How a VH/VL binder engages the pincer-nucleotide nickel insertion protein of Paenibacillaceae

The binder covers a largely charged surface of pyridinium-3,5-bisthiocarboxylic acid mononucleotide nickel insertion protein from Paenibacillaceae, possibly one domain of the full protein. Two helices supply acidic and basic side chains, with a few hydrophobic ones between them, and neighboring strands and loops complete the site. VH lies mainly over the helices, while VL reaches the strands and loops. The structures and the binding outcomes below were all computed with a prediction model; nothing was measured in the lab. Residues are numbered sequentially along each chain.

Target sequence: MTFDHRVEHVDDDMLLLQANIDDMNPEFCSYVSDLLFAEGANDVYWIPIIMKKGRPGVMLNVLVHESAVQRMEDVIFRETTTLGLRYLHASVHRLGREFHAVDTPWGTIQVKAGFHQGKLVQFAPEFKECEAAAKMHGIALKQVYDEVRRAFLDSRERRN

Starting binder, VH and VL: VH: EVKLVESGGGLVKPGGSLKLSCAASGFTFSRYVMSWVRQTADKRLEWVASIYIYGSTEYSGSVKGRFTISRDIARNILYLQMSSLRSEDTAMYYCARMAGYTMELDYWGQGTLVTVSA VL: DVVVTQTPLSLPVSLGDQASISCRSSQSLDRNEDITALEWYLQKPGQSPKLLIYKASDRASGVPDRFSGSGSGTDFTLKISRVEAEDLGVYYCFQNNRPPFTFGGGTKLEIK

The two are predicted to dock like this:
Amino acid sequence: MTFDHRVEHVDDDMLLLQANIDDMNPEFCSYVSDLLFAEGANDVYWIPIIMKKGRPGVMLNVLVHESAVQRMEDVIFRETTTLGLRYLHASVHRLGREFHAVDTPWGTIQVKAGFHQGKLVQFAPEFKECEAAAKMHGIALKQVYDEVRRAFLDSRERRN
Amino acid sequence: EVKLVESGGGLVKPGGSLKLSCAASGFTFSRYVMSWVRQTADKRLEWVASIYIYGSTEYSGSVKGRFTISRDIARNILYLQMSSLRSEDTAMYYCARMAGYTMELDYWGQGTLVTVSA
Amino acid sequence: DVVVTQTPLSLPVSLGDQASISCRSSQSLDRNEDITALEWYLQKPGQSPKLLIYKASDRASGVPDRFSGSGSGTDFTLKISRVEAEDLGVYYCFQNNRPPFTFGGGTKLEIK
């Protein structure tokens, strides 16, 4: 059964794959990350760690839907030096999300709004639209952000 | 220059078989996810199958068990073996490359037509 | 399966008009905070589809800046600020977040 992902929900079919690595060329990390994403990872990140005998290393972390785990294993075992993985079950709580167009003197900018139990708890302007507006009109990016945030909050007050 | 050229389409009776080929050039073939996408006469697009960098495969539900995606890395050829063909499999079949970690279909061939008719 | 639904199915315009096409997904297409697995393709008459937008908002190489994509999660929009004759054809959204990968039903952009 699929969830309605437009509303706040928890995804319970995610895994976090982890591998501790102290003997791989660190130049390979971005290459391995790119391959994992191309094979369907939701997220990939590396945590610096100190391993046994005081060896510096990294812990590879891969967040992925359970249906793509084999493809992650293929990348990890072929492209890193690890001899094993561990799996953790991950529940991912996702806020309800809406997009709201906000008019500014420099164009219309989208705002991503996040809702917890139906209440607005986060919002942010779309960075690329703000960046484009700032570049196009020769104004500071922070000015675009300030105006978008002001206009968004004003629109919310009127709807009360 | 990235090129993808499909071949092997034609007229086939229901229940029949056909093998499509896609000759690839202009990129390192073994390092990209490759896909087949089809377009029916009503212009709907349907992803059919993908083969991933290390050889695992995924199929749409409509073709799973009947179609097999494969490749010959040495010759830079992507294949689609189609079996137990049905009239609803009639479509233009495109070979496409999935780019990088964002996996968009960045290059498409011209397509090869498969017609399944009594 | 992830279902993506486009509206409208047909969009008649005059040259120079602004056009807007909507794509709605049955599941979130946010892979993470940086990657949204939604693309837009244009198929001109007699041609193969061509990539316009990936990551919901990034223009492919050679795509004019009159095309803009926006959205994340489940709701996405393609806008054309000033429609030109070369923009006519069928537009498709596509999700590649989870197999089976799925296309929207298409939006035909045509002259009034």
């Amino acid at each position: 059964m699929t969830f309605d992902h437009r509303v706040e929900h928890v995804d319970d079919d995610m895994l976090l794959l982890q591998a501790n690595i102290d003997d791989m060329n660190p130049e390979f990390c971005s290459y391995v990350s790119d391959l994992l994403f191309a094979e369907g990872a939701n997220d990939v990140y590396w945590i610096p760690i100190i391993m046994k005998k005081g060896r510096p290393g990294v812990m590879l972390n891969v967040l992925v839907h359970e249906s793509a785990v084999q493809r992650m294993e293929d990348v990890i075992f072929r492209e890193t030096t690890t001899l094993g993985l561990r799996y953790l079950h991950a529940s991912v709580h996702r806020l309800g999300r809406e997009f709201h167009a906000v008019d500014t003197p420099w164009g219309t900018i989208q705002v991503k709004a996040g809702f917890h139990q139906g209440k607005l708890v986060q919002f942010a302007p779309e960075f690329k639209e703000c960046e484009a507006a700032a570049k196009m009109h020769g104004i500071a990016l922070k000015q675009v952000y300030d105006e978008v945030r002001r206009a968004f909050l004003d629109s919310r007050e009127r709807r009360n | 220059e990235v090129k993808l050229v499909e071949s092997g389409g034609g007229l086939v009776k229901p229940g029949g078989s056909l093998k499509l080929s896609c000759a690839a050039s202009g990129f390192t073939f073994s390092r990209y996810v490759m896909s087949w996408v089809r377009q029916t006469a009503d212009k709907r697009l349907e992803w059919v199958a993908s083969i991933y960098i290390y050889g695992s495969t995924e199929y749409s539900g409509s073709v799973k068990g009947r179609f097999t995606i494969s490749r010959d890395i040495a010759r830079n050829i992507l294949y689609l073996q189609m079996s137990s063909l049905r009239s609803e499999d009639t479509a233009m079949y495109y070979c496409a490359r999935m780019a990088g970690y964002t996996m968009e279909l960045d290059y498409w061939g011209q397509g090869t037509l498969v017609t399944v008719s009594a | 399966d992830v279902v993506v639904t486009q509206t409208p199915l047909s969009l008649p315009v005059s040259l120079g008009d602004q056009a807007s096409i909507s794509c709605r997904s049955s599941q979130s297409l946010d892979r993470n905070e940086d990657i949204t697995a939604l693309e837009w393709y244009l198929q001109k008459p007699g041609q193969s589809p061509k990539l316009l937008i990936y990551k919901a908002s990034d223009r492919a190489s050679g795509v004019p800046d009159r095309f803009s994509g926006s959205g994340s999660g489940t709701d996405f929009t393609l806008k054309i600020s000033r429609v030109e004759a070369e923009d006519l054809g069928v537009y498709y959204c596509f999700q590649n977040n989870r197999p089976p990968f799925t296309f929207g039903g298409g939006t035909k952009l045509e002259i009034k």

In the starting model, VH R31 paired with target E79 and hydrogen-bonded to target Y31. VH Y52 lay against target E39 and R71, and VH Y54 covered target D74, V75, R78 and E79. VH E58 formed a salt bridge with target R71. In CDR-H3, VH Y101 rested on target F37 and VH M103 on target A38. On the VL side, CDR-L1 did most of the work, with D30 paired to target R97, R31 and N32 around target N42, and I35 against target F37. Each trial below was compared with the template, meaning the best design so far.

Trial 1 combined two VL mutations in CDR-L1, R to K at position 31 and N to Q at position 32. With both applied, binding was predicted to go down, and the template stayed as it was. In the template, the R31 side chain hydrogen-bonded to the backbone of target F37 and packed against target N42, while N32 hydrogen-bonded to the backbone of target N42 and touched target D43. The model could not place either new side chain reliably. Lysine keeps the positive charge and glutamine keeps the amide, so the loss probably reflects a poorer fit of size and shape, but the pair does not show which mutation mattered.

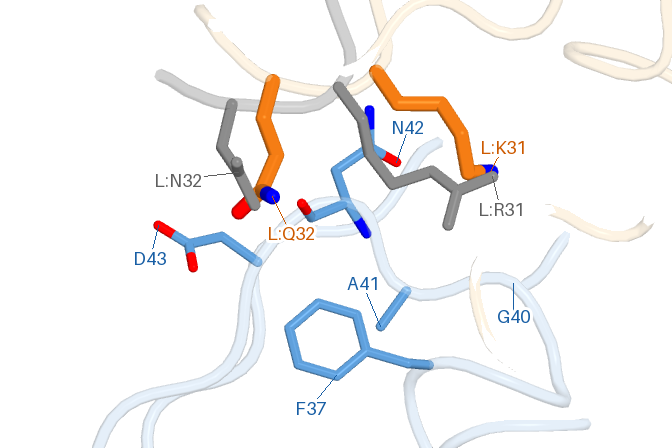
VL R to K at position 31 and N to Q at position 32, with target F37, G40, A41, N42 and D43; the old side chains are gray, the new ones orange and the target's residues blue. Each close-up shows one of several predicted models, with close polar atoms joined by dashes; the discussion ignores those that don't recur across predictions.

Trial 2 joined E to W at VH position 58 with R to Y at VL position 98. As a result of the two mutations, affinity toward the target was predicted to be lost, by a large margin, and the template was kept. VH E58 had formed a salt bridge with target R71, and VL R98 had packed on target H65 and hydrogen-bonded to it. Neither replacement could be placed with confidence. Tryptophan has no charge to offer target R71, which may explain part of the fall, though the tyrosine in VL was not tested separately.

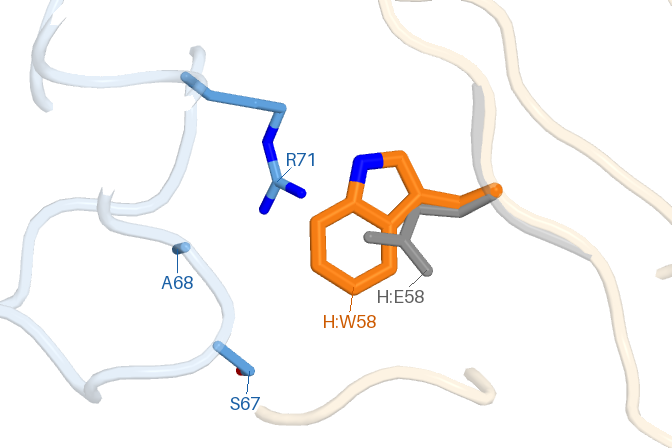
VH E to W at position 58, laid onto the earlier design's pose, with target S67, A68 and R71.

Trial 3 changed M to R at VH position 103, in CDR-H3. The consequence for binding was a predicted improvement, and the mutation was carried forward into a new template. M103 had packed on target A38. The new arginine packed on target G40 instead, and its side chain hydrogen-bonded to the backbone of target F37. That polar contact, which methionine could not make in the same way, is a likely source of the gain. Nearby, VH I53 came to rest on target L35 and VL D75 on target R6, while VL R31 gave up its own hydrogen bond to the backbone of target F37.

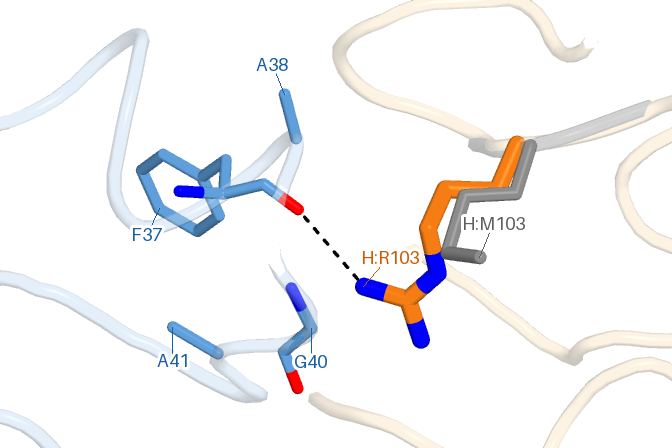
VH M to R at position 103, the old binder laid onto the new pose, with target F37, A38, G40 and A41.

Trial 4 changed I to L at VL position 35. This probably left the binder binding the target just as tightly, by the model's estimate, so the template was unchanged. In the template of that moment, I35 only grazed target R97, and L35 made no lasting contact at all. Swapping one aliphatic side chain for another of the same size at a spot with so little contact would be expected to matter little. The hydrogen bond to the backbone of target F37 passed from VH R103 to VL R31, and R103 moved onto target A38, near the like-charged target R71.

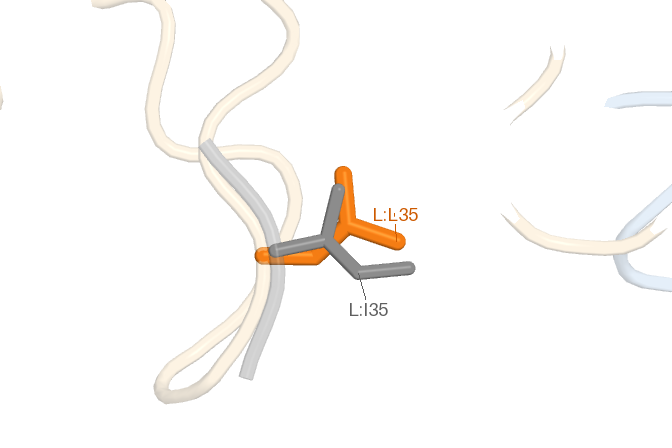
VL I to L at position 35, the old binder laid onto the new pose; no target residue is close enough to be drawn.

Trial 5 paired Y to K at VH position 54 with E to Q at VL position 33. With both in place, binding was predicted to go down sharply, and the template was retained. Y54 had packed on target V75, R78 and E79 and hydrogen-bonded to E79. VL E33 sat near the like-charged target D43, and its backbone hydrogen-bonded to target R97 and K112. The model settled on no dependable position for either new residue. Lysine lacks the aromatic ring that covered the helix, a plausible reason for the loss, but the contribution of the VL mutation remains unknown.

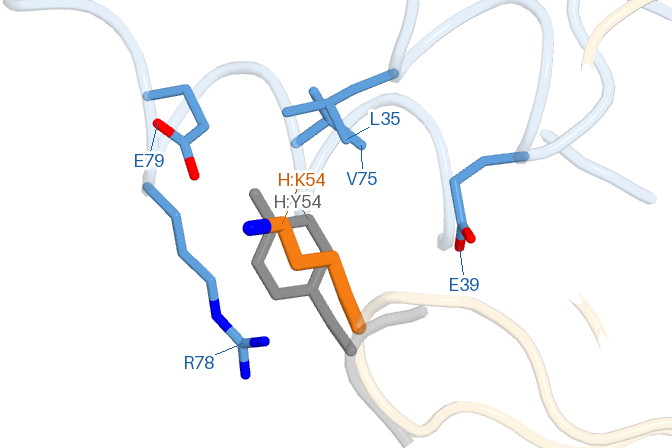
VH Y to K at position 54, laid onto the earlier design's pose, with target L35, E39, V75, R78 and E79.

Trial 6 made two VH mutations, Y to N at position 32 and Y to R at position 101. As a result, affinity toward the target was predicted to be gained, and both mutations entered the template. Position 32 had no lasting target contact before or after. At position 101, tyrosine had packed on target F37; arginine kept that packing and added a salt bridge with target D34. The new charge pairing may account for the gain, although the mutations were not separated. The binder also shifted: VL I35 now packed on target F37, VH R103 touched target A38 and VL S72 hydrogen-bonded to target K112, while VH I53 lost target L35.

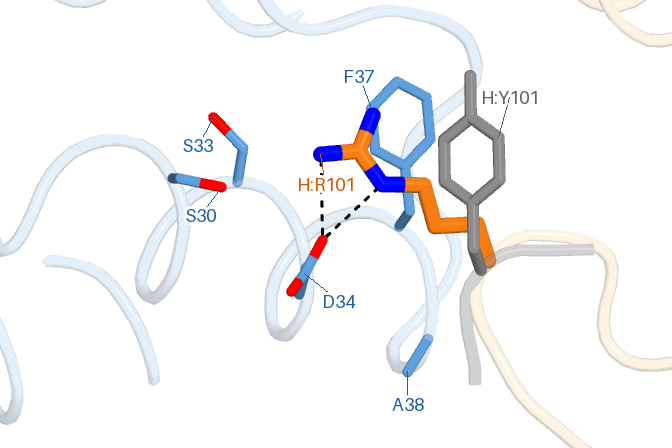
VH Y to R at position 101, the old binder laid onto the new pose, with target S30, S33, D34, F37 and A38.

Trial 7 put Y to N at VH position 52 together with R to G at VL position 31. The consequence for binding was a large predicted worsening, and the template did not change. VH Y52 had packed on target E39 and R71, and VL R31 on target N42. Neither asparagine nor glycine could be positioned with confidence. Both mutations removed a large side chain from the interface, which probably left surface uncovered, but this trial alone cannot divide the loss between them.

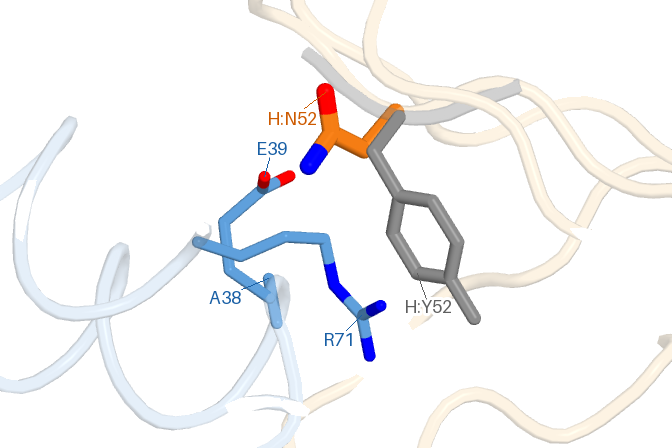
VH Y to N at position 52, laid onto the earlier design's pose, with target A38, E39 and R71.

Trial 8 changed R to W at VL position 31. The mutation probably left the binder binding the target just as tightly, according to the prediction, and the template kept its arginine. R31 had packed on target N42. Tryptophan spread over target G40, A41 and N42, its side chain hydrogen-bonded to the backbone of A41, and its own backbone hydrogen-bonded to target N42 and R94. Against this, the shifted pose cost VH R103 its hydrogen bond to the backbone of target F37 and VL N32 its packing on target D43. Those losses may have offset the wider contact.

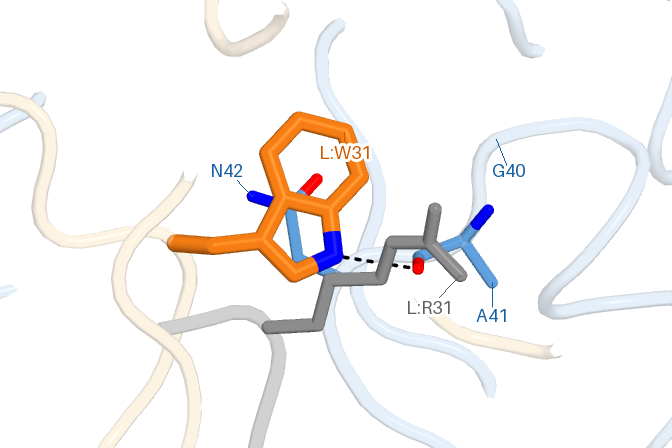
VL R to W at position 31, with target G40, A41 and N42.

Trial 9 changed Y to E at VH position 52. With this single mutation applied, binding was predicted to go down by a large margin, so Y52 stayed in the template. The tyrosine had packed on target E39 and R71, whereas the glutamate had no reliable placement. The probable reason is the missing aromatic ring, which asparagine in trial 7 lacked as well. The nearby target R71 evidently did not make a negative charge sufficient.

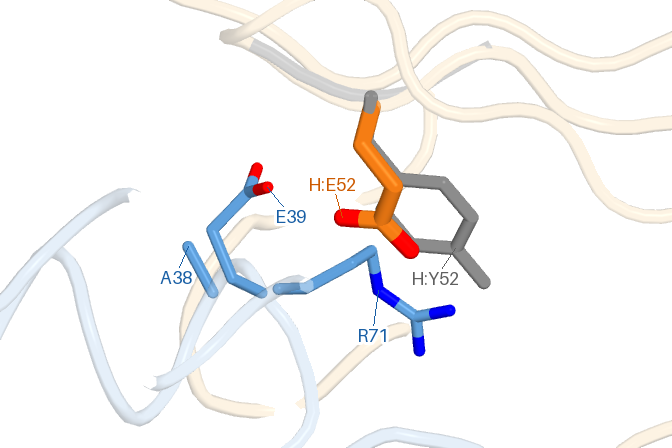
VH Y to E at position 52, laid onto the earlier design's pose, with target A38, E39 and R71.

Trial 10 combined Y to F at VH position 54 with P to G at VL position 99. As a result, affinity toward the target was predicted to be neither gained nor lost, and the template was not replaced. F54 still packed on target V75, R78 and E79, but it lost the contact with target D74 and the hydrogen bond to E79. VL P99 had only brushed target S67, and G99 had no lasting contact. The retained aromatic ring may explain why so little changed, with the caution that two mutations were made together.

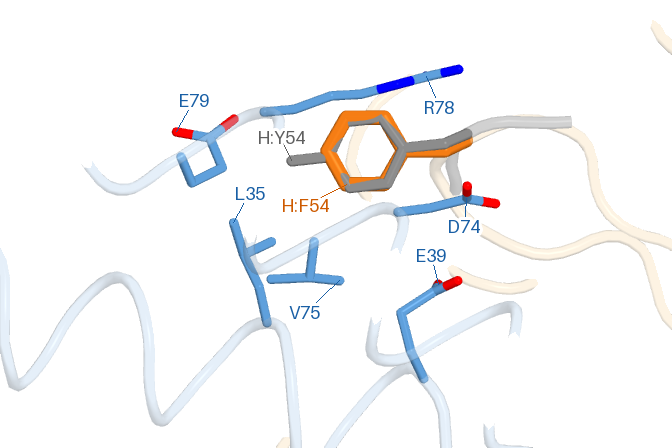
VH Y to F at position 54, with target L35, E39, D74, V75, R78 and E79.

Trial 11 changed Q to L at VL position 27. The consequence for binding was no predicted change, and the template retained glutamine. Both side chains packed on target H5. They are similar in size, and the polar amide had made no hydrogen bond there, so its removal probably cost little. VL T74 lost a contact with target R6.

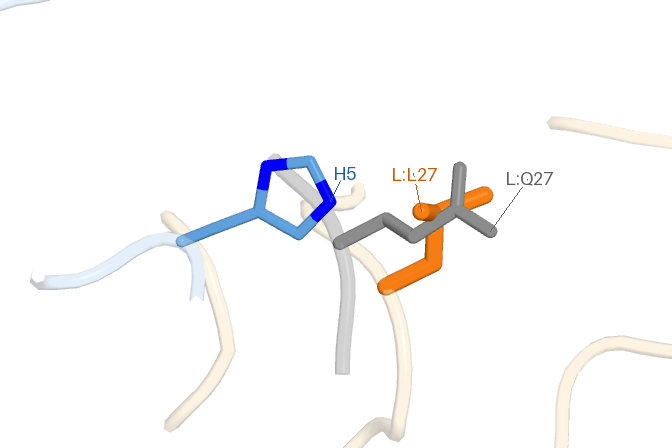
VL Q to L at position 27, with target H5.

Trial 12 changed R to G at VL position 98. It probably left the binder binding the target just as tightly, in the model's view, and R98 remained in the template. This was despite the loss of a salt bridge with target D13 and of both packing and a hydrogen bond at target H65. Glycine has no side chain to replace them. A new salt bridge between VL D30 and target K112 may have compensated, but the contacts do not settle the matter.

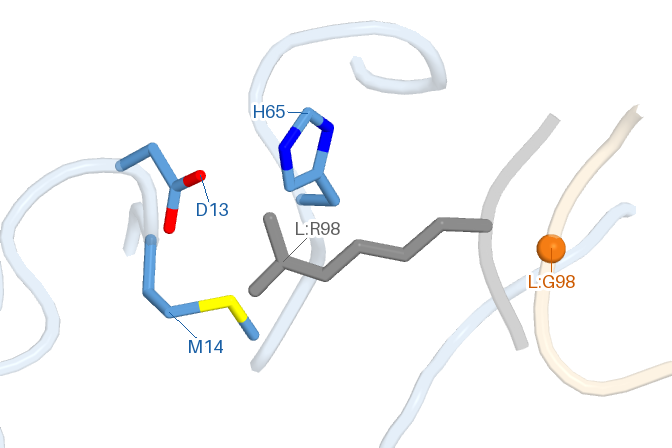
VL R to G at position 98, with target D13, M14 and H65.

Trial 13 returned to I to L at VL position 35, this time with N to L at VL position 97. With the two applied, binding was predicted to go up, and both were carried forward. L35 packed on target F37 just as I35 had. N97 had scarcely met target N42, and L97 made no lasting contact. Elsewhere, the side chain of VL R31 gained hydrogen bonds to the backbone of target F37 and A41, while VL D58 and R98 lost salt bridges with target K128 and D13. The direct contacts of the mutated residues do not explain the gain, and the pair leaves the credit undivided.

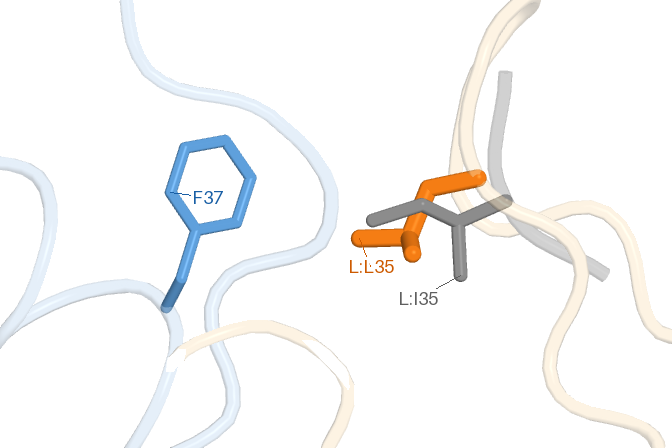
VL I to L at position 35, with target F37.

Trial 14 changed D to E at VL position 58. As a result, affinity toward the target was predicted to be neither gained nor lost, and the template stayed in place. D58 had only grazed target K128, and E58 found no lasting contact. Since the charge was unchanged and the contact was already slight, a flat result is unsurprising.

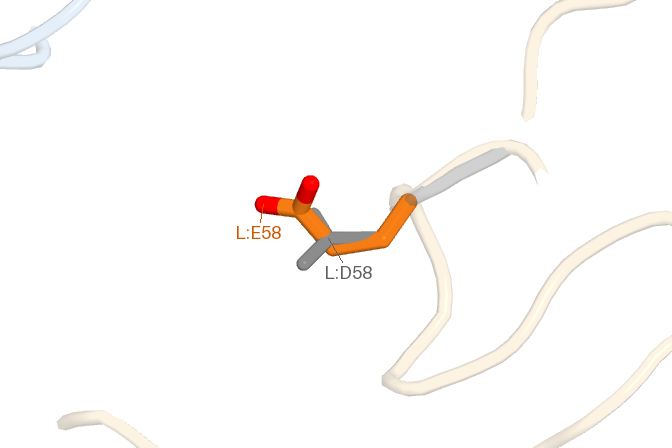
VL D to E at position 58, the old binder laid onto the new pose; no target residue is close enough to be drawn.

Trial 15 changed Y to E at VH position 54. The consequence for binding was a predicted worsening, and the template kept its tyrosine. Y54 had covered target D74, V75, R78 and E79 and hydrogen-bonded to E79. E54 packed on target R71 but sat close to target E39 and D74, which carry the same negative charge. Repulsion there, along with the lost aromatic packing, probably outweighed the new contact. VH R31 also lost its salt bridge with target E79.

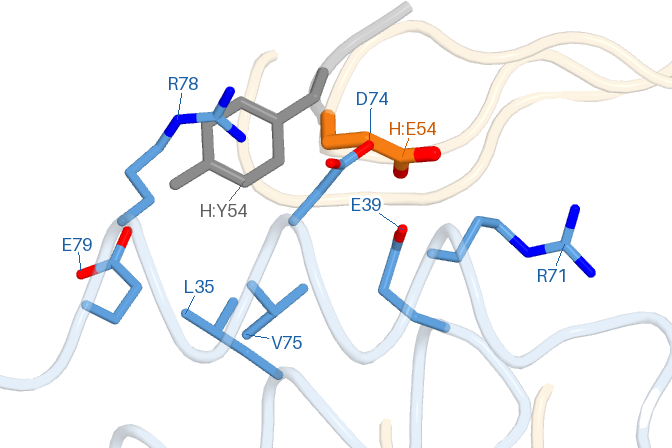
VH Y to E at position 54, with target L35, E39, R71, D74, V75, R78 and E79.

The best design overall was the template set in trial 13. It carries Y32N, Y101R and M103R in VH, and I35L and N97L in VL. Its predicted binding was far better than that of the starting binder, though the model was only moderately confident in the interface.

Best design, VH and VL: VH: EVKLVESGGGLVKPGGSLKLSCAASGFTFSRNVMSWVRQTADKRLEWVASIYIYGSTEYSGSVKGRFTISRDIARNILYLQMSSLRSEDTAMYYCARMAGRTRELDYWGQGTLVTVSA VL: DVVVTQTPLSLPVSLGDQASISCRSSQSLDRNEDLTALEWYLQKPGQSPKLLIYKASDRASGVPDRFSGSGSGTDFTLKISRVEAEDLGVYYCFQNLRPPFTFGGGTKLEIK

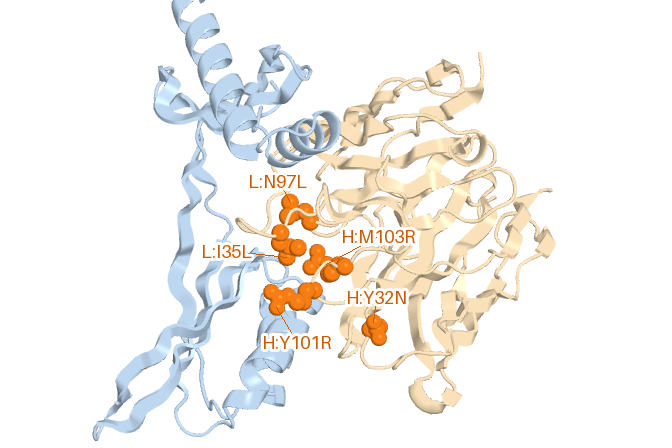
The whole final complex, with the target in pale blue, the binder in pale orange and the side chains that differ from the start as orange spheres.

The predictions favor a binder that sets aromatic rings on the target's helices and places charges opposite their partners. VH 52 wants tyrosine against target E39 and R71: glutamate failed there alone, and asparagine failed alongside another mutation. VH 54 wants an aromatic ring over target V75, R78 and E79. Phenylalanine held level in a paired trial, glutamate was worse, and lysine fared badly in a pair. In CDR-H3, arginine at 103 was favored on its own, and arginine at 101 looks useful beside target D34 and F37, though it arrived with Y32N. Glutamate at VH 58 suits target R71, and replacing it with tryptophan is best avoided, with the doubt that a VL mutation came too.

VL appears more tolerant. Position 35 accepts isoleucine or leucine near target F37, and position 27 accepts glutamine or leucine on target H5. Aspartate and glutamate were equivalent at 58, and even glycine was tolerated at 98. At 31, arginine and tryptophan performed alike, while lysine and glycine appeared only in losing pairs, so a large side chain able to reach the backbone around target F37 to N42 is the safer choice. The main things to avoid are stripping the aromatic rings from VH 52 and 54, and putting a negative charge at VH 54 near target E39 and D74.